The surface this nanobody covered on a tetratricopeptide repeat protein from Streptococcus iniae was mostly helical, mixing aromatic and aliphatic side chains with loops that carried acidic residues. Every structure and binding outcome here was computed, not measured.

Target sequence: MTDKIDAAWNLFFQGKNDEAEALIADSFQFEKCQDFSFLNLMTYLYLGREDFDSALQVMKRYLELAAQQSDLEQQHIGLHQTAMVYRDMGEFAKALGFIQKEKEIIESYFSDDALKKSVNNYEQGYLRLKLGDSESAFPFMVQSLEQALKTEDLIAQACSYRGLGELYLAQKNKGQAKNHFLKALSLFEASGDSLGENDIHGFLKQC

Starting nanobody: QVQLQESGGGLVQPGGSLRLSCAASGTTSFSDMAGWYRQAPGKERELVASILGWFFRYYAESVEGRFTISRDNVKNTLYLQMNSLKPEDTAMYYCRDNVTGSWGQGTQVTVSS

Backbone model:
Amino acid sequence: MTDKIDAAWNLFFQGKNDEAEALIADSFQFEKCQDFSFLNLMTYLYLGREDFDSALQVMKRYLELAAQQSDLEQQHIGLHQTAMVYRDMGEFAKALGFIQKEKEIIESYFSDDALKKSVNNYEQGYLRLKLGDSESAFPFMVQSLEQALKTEDLIAQACSYRGLGELYLAQKNKGQAKNHFLKALSLFEASGDSLGENDIHGFLKQC
Amino acid sequence: QVQLQESGGGLVQPGGSLRLSCAASGTTSFSDMAGWYRQAPGKERELVASILGWFFRYYAESVEGRFTISRDNVKNTLYLQMNSLKPEDTAMYYCRDNVTGSWGQGTQVTVSS
Repeated sequence: MTDKIDAAWNLFFQGKNDEAEALIADSFQFEKCQDFSFLNLMTYLYLGREDFDSALQVMKRYLELAAQQSDLEQQHIGLHQTAMVYRDMGEFAKALGFIQKEKEIIESYFSDDALKKSVNNYEQGYLRLKLGDSESAFPFMVQSLEQALKTEDLIAQACSYRGLGELYLAQKNKGQAKNHFLKALSLFEASGDSLGENDIHGFLKQC
Repeated sequence: QVQLQESGGGLVQPGGSLRLSCAASGTTSFSDMAGWYRQAPGKERELVASILGWFFRYYAESVEGRFTISRDNVKNTLYLQMNSLKPEDTAMYYCRDNVTGSWGQGTQVTVSS
């Protein structure tokens, strides 16, 4: 029924962003859109062009729609994705603000979801590190690992260990940084996450 | 390079369930962007479901509410749980690592009374 949206997603997942945009360009007005999937597609297409202002306007509509529907799952997702747009822009303080709003929803309505908690705490730690406050970041990254360890998600565990490694590196504790990076590497290897493995190899050179 | 192998297809009655698996060896990007596609005889290959990042899951309208995509990072495996199967779900199902562009060889799903 939304054949153009489905076809555009297929093109996007093939890396054919220009074709995906062309397919939907003449029938798209995201300001009145009622479809979260379409809004997500537009966000990723704008991000691919580094058109952050347009991506943020689409995410504003996403959050409006989630609030209109009282959809708590979409509210936390929309807050998280908005934060990632600001993070890509290097606007770390704004990104942290949205991650904190997402935390309120996760703690109030998804408090038994360890993965949601782990990912949120990871971003809170990471963003504080990028803002130059590695000391305040530690409790969040420790909590991220504690929550990830309650799951069987090795990539979430690896990301938390990597985050702790980065924090120790920022505090010039190369011994502890290396120890945590090696744990992250083992988990990325076990899960087959080559992008994560490459990240760690880069960090290990600093130890 | 990644090698992908689908499994779990078979013959099932309408209303039944199947769980497809896609095991990866070598380098993969299941954590970033991966998906399931299907191709019925005489039709084009179509996207069925994809994962993107931690929380986003895409589902084609024809399968939304019936199919669930997930991953198992311990086994380096992508899954498609297919419930309430219909004859129109009959197709060859393929997994794809959308970052590398790698395809599996496919597993047949046949829904027939």

Numbering runs sequentially along each chain, without an antibody scheme. Substitutions always refer to the binder, and each candidate was compared with the parent sequence, meaning the best design up to that point.

## Candidate 1

G26R+F55W presumably made a better binder than the parent sequence, and both substitutions were kept. In CDR2, F55 had rested against target H76, I77, H80, K116 and V119, and the larger tryptophan also reached L115. In CDR1, R26 brushed target G192, S194 and E197, where glycine had made no lasting contact. Extra hydrophobic burial may have helped, though neither change was tested alone.

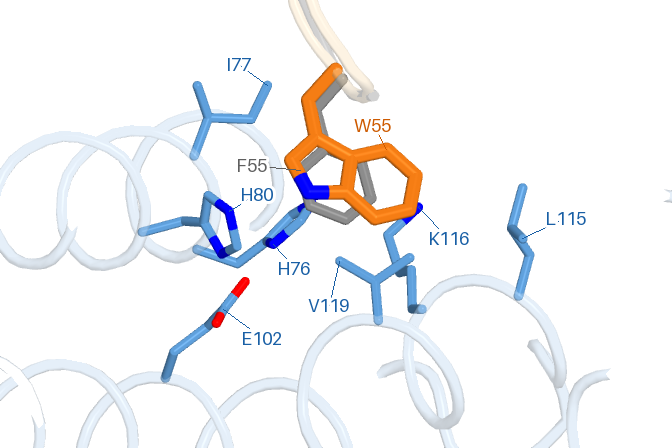
F55W beside target H76, H80 and L115, with the old side chain gray, the new one orange and target residues blue. In every panel, a dashed line is a polar contact in that particular model; some don't hold up in repeat predictions, and the text doesn't count them.

## Candidate 2

As a result of S31K+D32H+W55F, predicted affinity fell sharply, and the candidate was dropped. No reliable binding pose emerged. In the parent, CDR1's S31 had grazed target I155 and D193, and D32 had grazed L195. A long lysine may have fitted poorly at 31, but the three effects could not be separated.

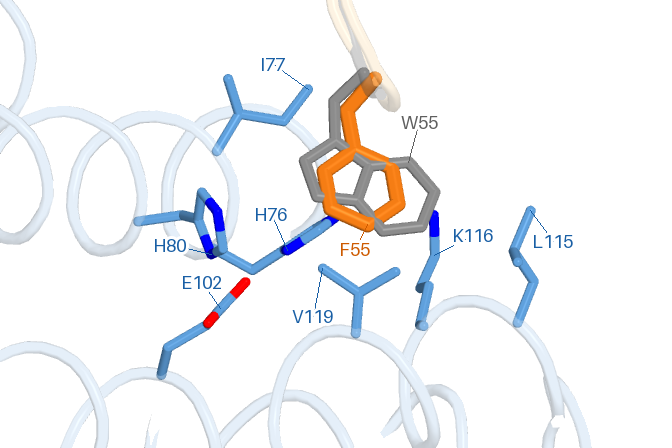
W55F among target H76, I77, H80 and V119.

## Candidate 3

For the R26L+L52I+Y58D variant, modelled binding weakened greatly, so the parent stayed. The complex could not be placed with confidence. In CDR2, L52 had leaned on target F12 and Y44, while Y58 had hydrogen-bonded to target D6 and covered W9 and F13. Aspartate at 58 removed a ring and would have put negative charge near D6, a plausible liability.

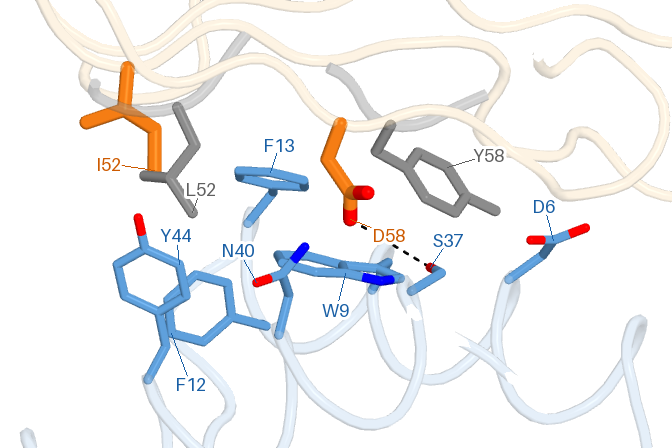
Y58D and L52I near target D6, W9, F12 and Y44.

## Candidate 4

Taking on D32H+S50G+W55F gave a predicted improvement, and this became the parent sequence. Where D32 had only skimmed target L195, histidine settled against it and hydrogen-bonded to D193, perhaps helped by removing a negative charge near that aspartate. G50 in CDR2 had less contact with target F13 than serine did, and F55 gave up target L115. Binder N98 gained a hydrogen bond to the backbone of target F13.

Candidate 2 had shared D32H+W55F, so either S31K was harmful there or S50G was important here, or both.

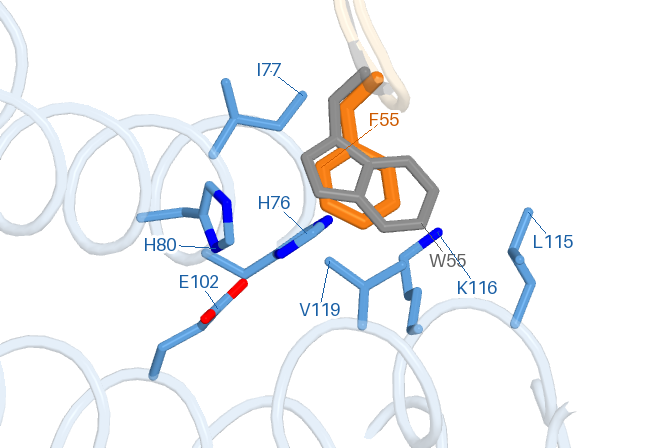
W55F with target H80, L115, K116 and V119.

## Candidate 5

S29R+M33S presumably left the binder inferior to its parent, and was discarded. In CDR1, position 29 shifted from target G192 and D193 to S191 and G192. M33 had lain against target F12 and F13, whereas the small, polar serine scarcely reached F13. Binder S31 and H32 also lost their hydrogen bonds to target D193. Reduced aromatic coverage and a loosened CDR1 could both have contributed.

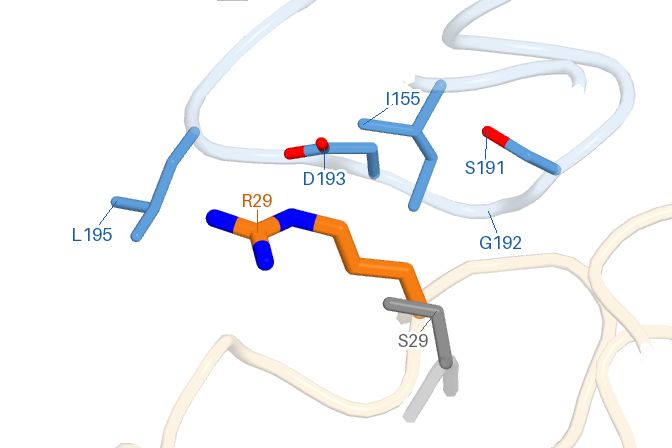
S29R beside target S191, G192 and D193.

## Candidate 6

With R26G+H32I+W54P, computed affinity dropped steeply, and nothing was kept. The prediction yielded no dependable pose. R26 had been peripheral, but H32 had bonded to target D193, and W54 in CDR2 had covered target L115, V119, I155 and A156. Proline offers far less hydrophobic surface and constrains the backbone, making W54P a likely contributor.

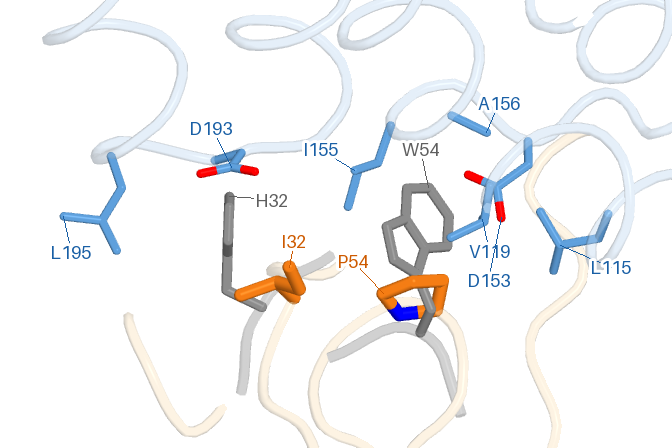
W54P and H32I with target L115, V119, I155, D193 and L195.

## Candidate 7

For R26G+F55Y, the predicted strength of binding grew, making it the new parent sequence. Y55 kept target H76, I77, H80 and V119 but lost K116, and G26, like the arginine, made only glancing contact. Binder T28 gained a backbone-to-backbone hydrogen bond with target S194, and T27 met that residue too, although H32 lost its bond to D193. Glycine may have let CDR1 settle differently, and tyrosine may have suited the histidine-lined site, but neither was isolated.

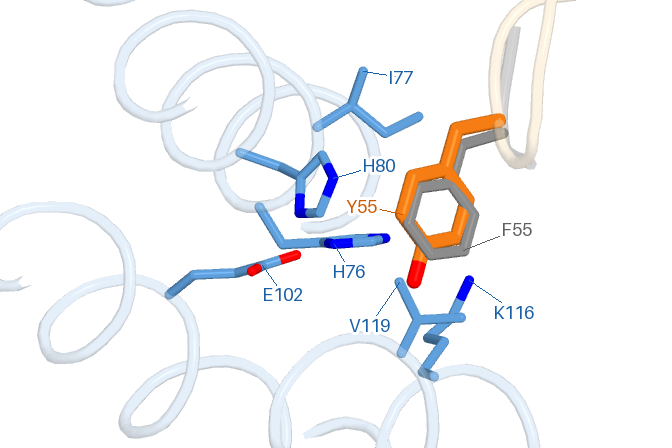
F55Y among target H76, I77, H80 and E102.

## Candidate 8

G50L+L52W was predicted to cause a large loss of binding and was rejected. No trustworthy complex was obtained. G50 had sat at the edge of target F13, and L52 had already nestled among target W9, F12, F13 and Y44. Enlarging both probably overcrowded this aromatic patch.

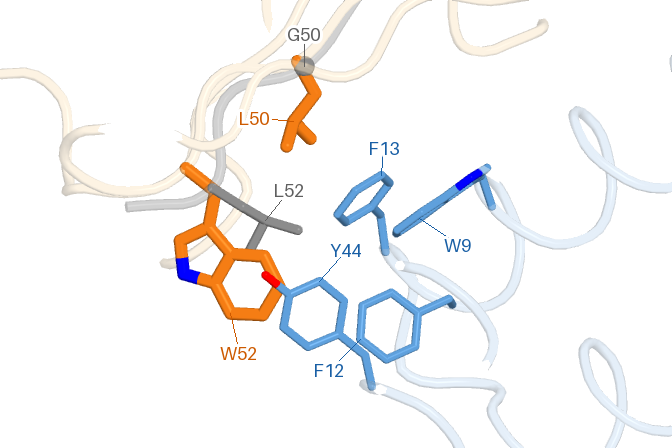
L52W and G50L against target W9, F12, F13 and Y44.

## Candidate 9

H32W+R96L presumably left binding on par with the parent, which was retained. W32 touched target L195 more lightly than histidine had, and position 96 in CDR3 remained marginal to target F13. Framework N73 gained a hydrogen bond to the backbone of target L154, while binder N98 lost its packing against target F13. These small shifts may have cancelled.

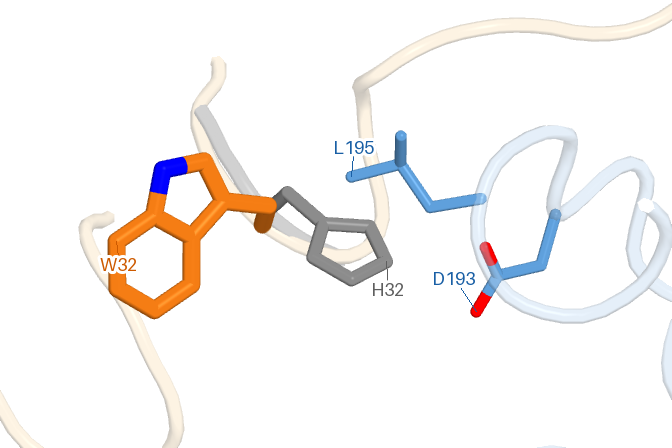
H32W beside target D193 and L195.

## Candidate 10

As a result of Y55R+Y58E, expected affinity decreased greatly, and the parent stood. The binder found no convincing placement. Both tyrosines had provided flat packing surfaces, Y55 against target H76, I77, H80 and V119, and Y58 against target D6 and W9. Flexible, charged side chains were probably poor replacements, especially glutamate near D6.

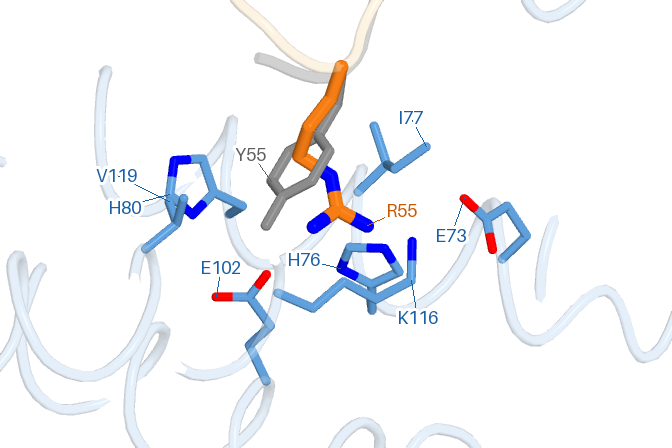
Y55R laid onto the parent's pose, near target E73, H76, H80 and E102.

## Candidate 11

For H32W+Y55I, modelled binding shrank drastically, and the pair was set aside. There was no credible pose to inspect. Because H32W had been tolerated alongside R96L, suspicion fell on Y55I. A short, branched side chain probably could not span target H76, H80 and V119 as the ring had.

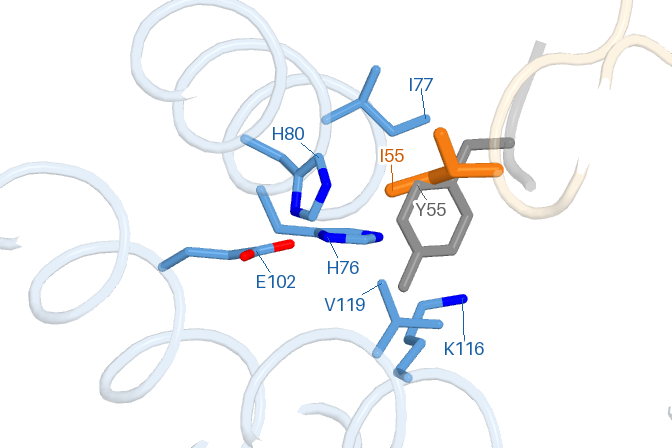
Y55I among target H76, I77, H80 and V119.

## Candidate 12

Adopting W54I+Y55W brought a major predicted loss, so the parent was unchanged. W55 kept the tyrosine's partners and added target L115 and K116. I54, however, held only target V119, giving up L115, D153, I155 and A156. Binder T28 also lost its backbone bond to target G192. Since W55 had featured in an earlier parent, shrinking position 54 was the likelier cause.

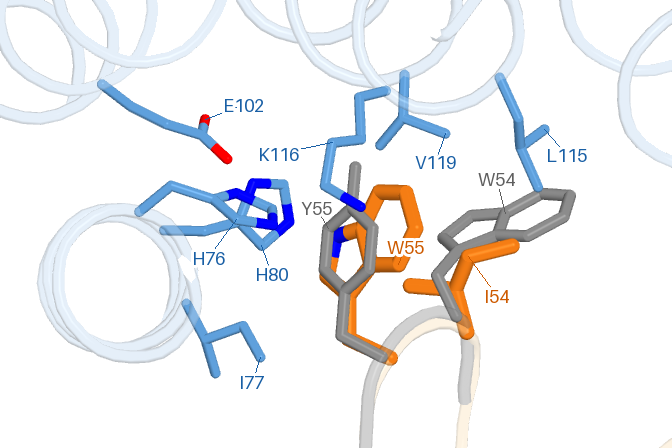
Y55W and W54I with target H80, L115, K116 and V119.

## Candidate 13

T27D+Y58D+N98D presumably made a far poorer binder and was not carried forward. Its pose was too uncertain to interpret. T27 had contacted target G192 and S194, Y58 had engaged target D6 and W9, and CDR3's N98 had bonded to the backbone of target F13. Aspartate cannot donate hydrogen bonds as these side chains can, and the added charge may have been repelled by target D6 and D193.

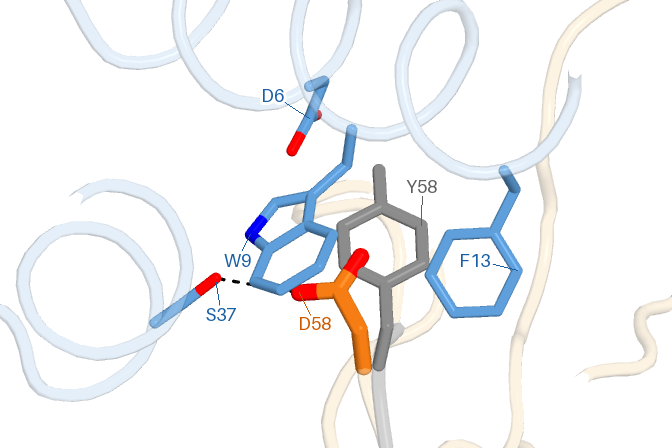
Y58D near target D6, W9 and F13.

## Candidate 14

With G26D+Y55L+N98S, predicted affinity declined sharply, and the candidate was discarded. L55 retained only target H80, losing H76, I77 and V119. S98 preserved the backbone hydrogen bond to target F13 but not the packing. D26 made no lasting contact, and binder T27 and T28 lost their hold on target G192. The underfilled site around position 55 and the loosened CDR1 were both plausible causes.

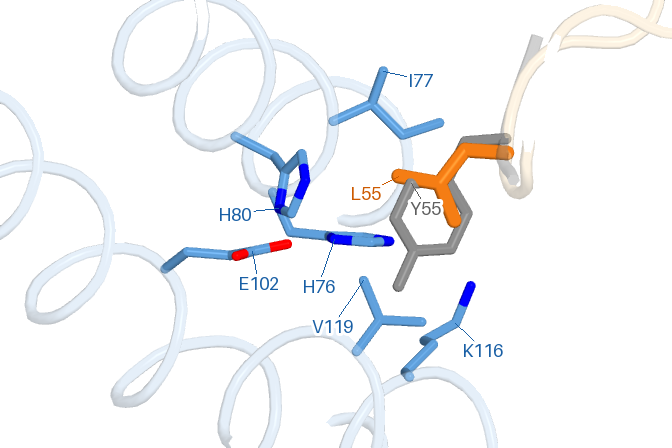
Y55L beside target H76, I77, H80 and V119.

## Candidate 15

For I51V+Y55S+Y59D, computed binding weakened severely, leaving the parent in place. No well-defined pose was found. In CDR2, I51 and Y59 had merely brushed target F13 and D6, respectively, so losing the Y55 ring was the most obvious cost. The other substitutions could also have disturbed the nanobody's fold.

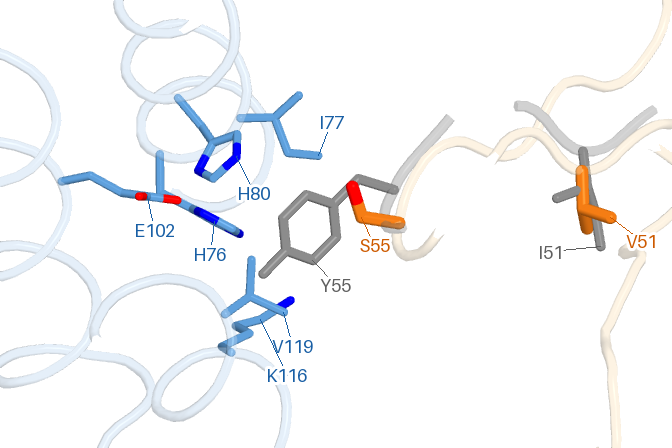
Y55S and I51V, with target H76, I77, H80 and V119.

## What the target favored

Candidate 7 was the best overall, carrying D32H+S50G+F55Y relative to the start. It was predicted to bind far better than the starting nanobody, with a confidently modelled interface.

Final sequence: QVQLQESGGGLVQPGGSLRLSCAASGTTSFSHMAGWYRQAPGKERELVAGILGWYFRYYAESVEGRFTISRDNVKNTLYLQMNSLKPEDTAMYYCRDNVTGSWGQGTQVTVSS

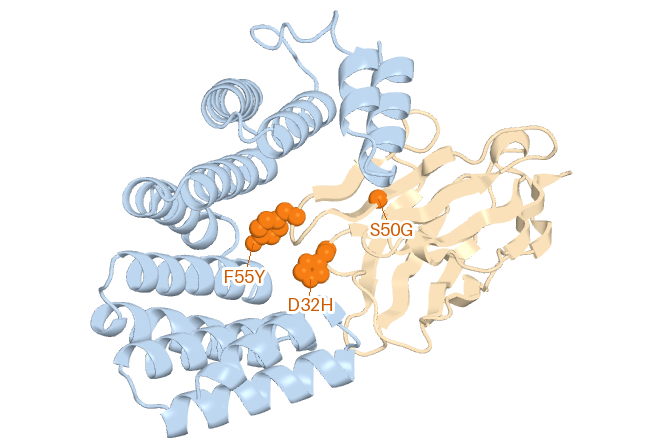
The final complex, with the target pale blue, the binder pale orange and side chains that differ from the start as orange spheres.

The predictions favored an aromatic CDR2: tryptophan at 54 over target L115, V119, I155 and A156, and a ring at 55 against target H76, I77 and H80. Phenylalanine, tryptophan and tyrosine all served at 55, with tyrosine in the best design. Binder Y58 supplied both a hydrogen bond to target D6 and packing against W9, which the untested F56 also covered.

Around target F12 and F13, the models favored moderately sized hydrophobic residues at binder 33 and 52, a small residue at 50 and a hydrogen-bonding one at 98. Along target G192 to L195, they favored T28's backbone bonds, a small polar residue at 31 and histidine at 32, where tryptophan also seemed tolerable. Framework N73 and V74 extended the interface over target E152 to I155.

The predictions argued against shrinking 54, removing the ring at 55, placing an acid at 58 or adding bulk at 50 and 52 together. Every candidate combined substitutions, so these preferences remained inferences about individual positions.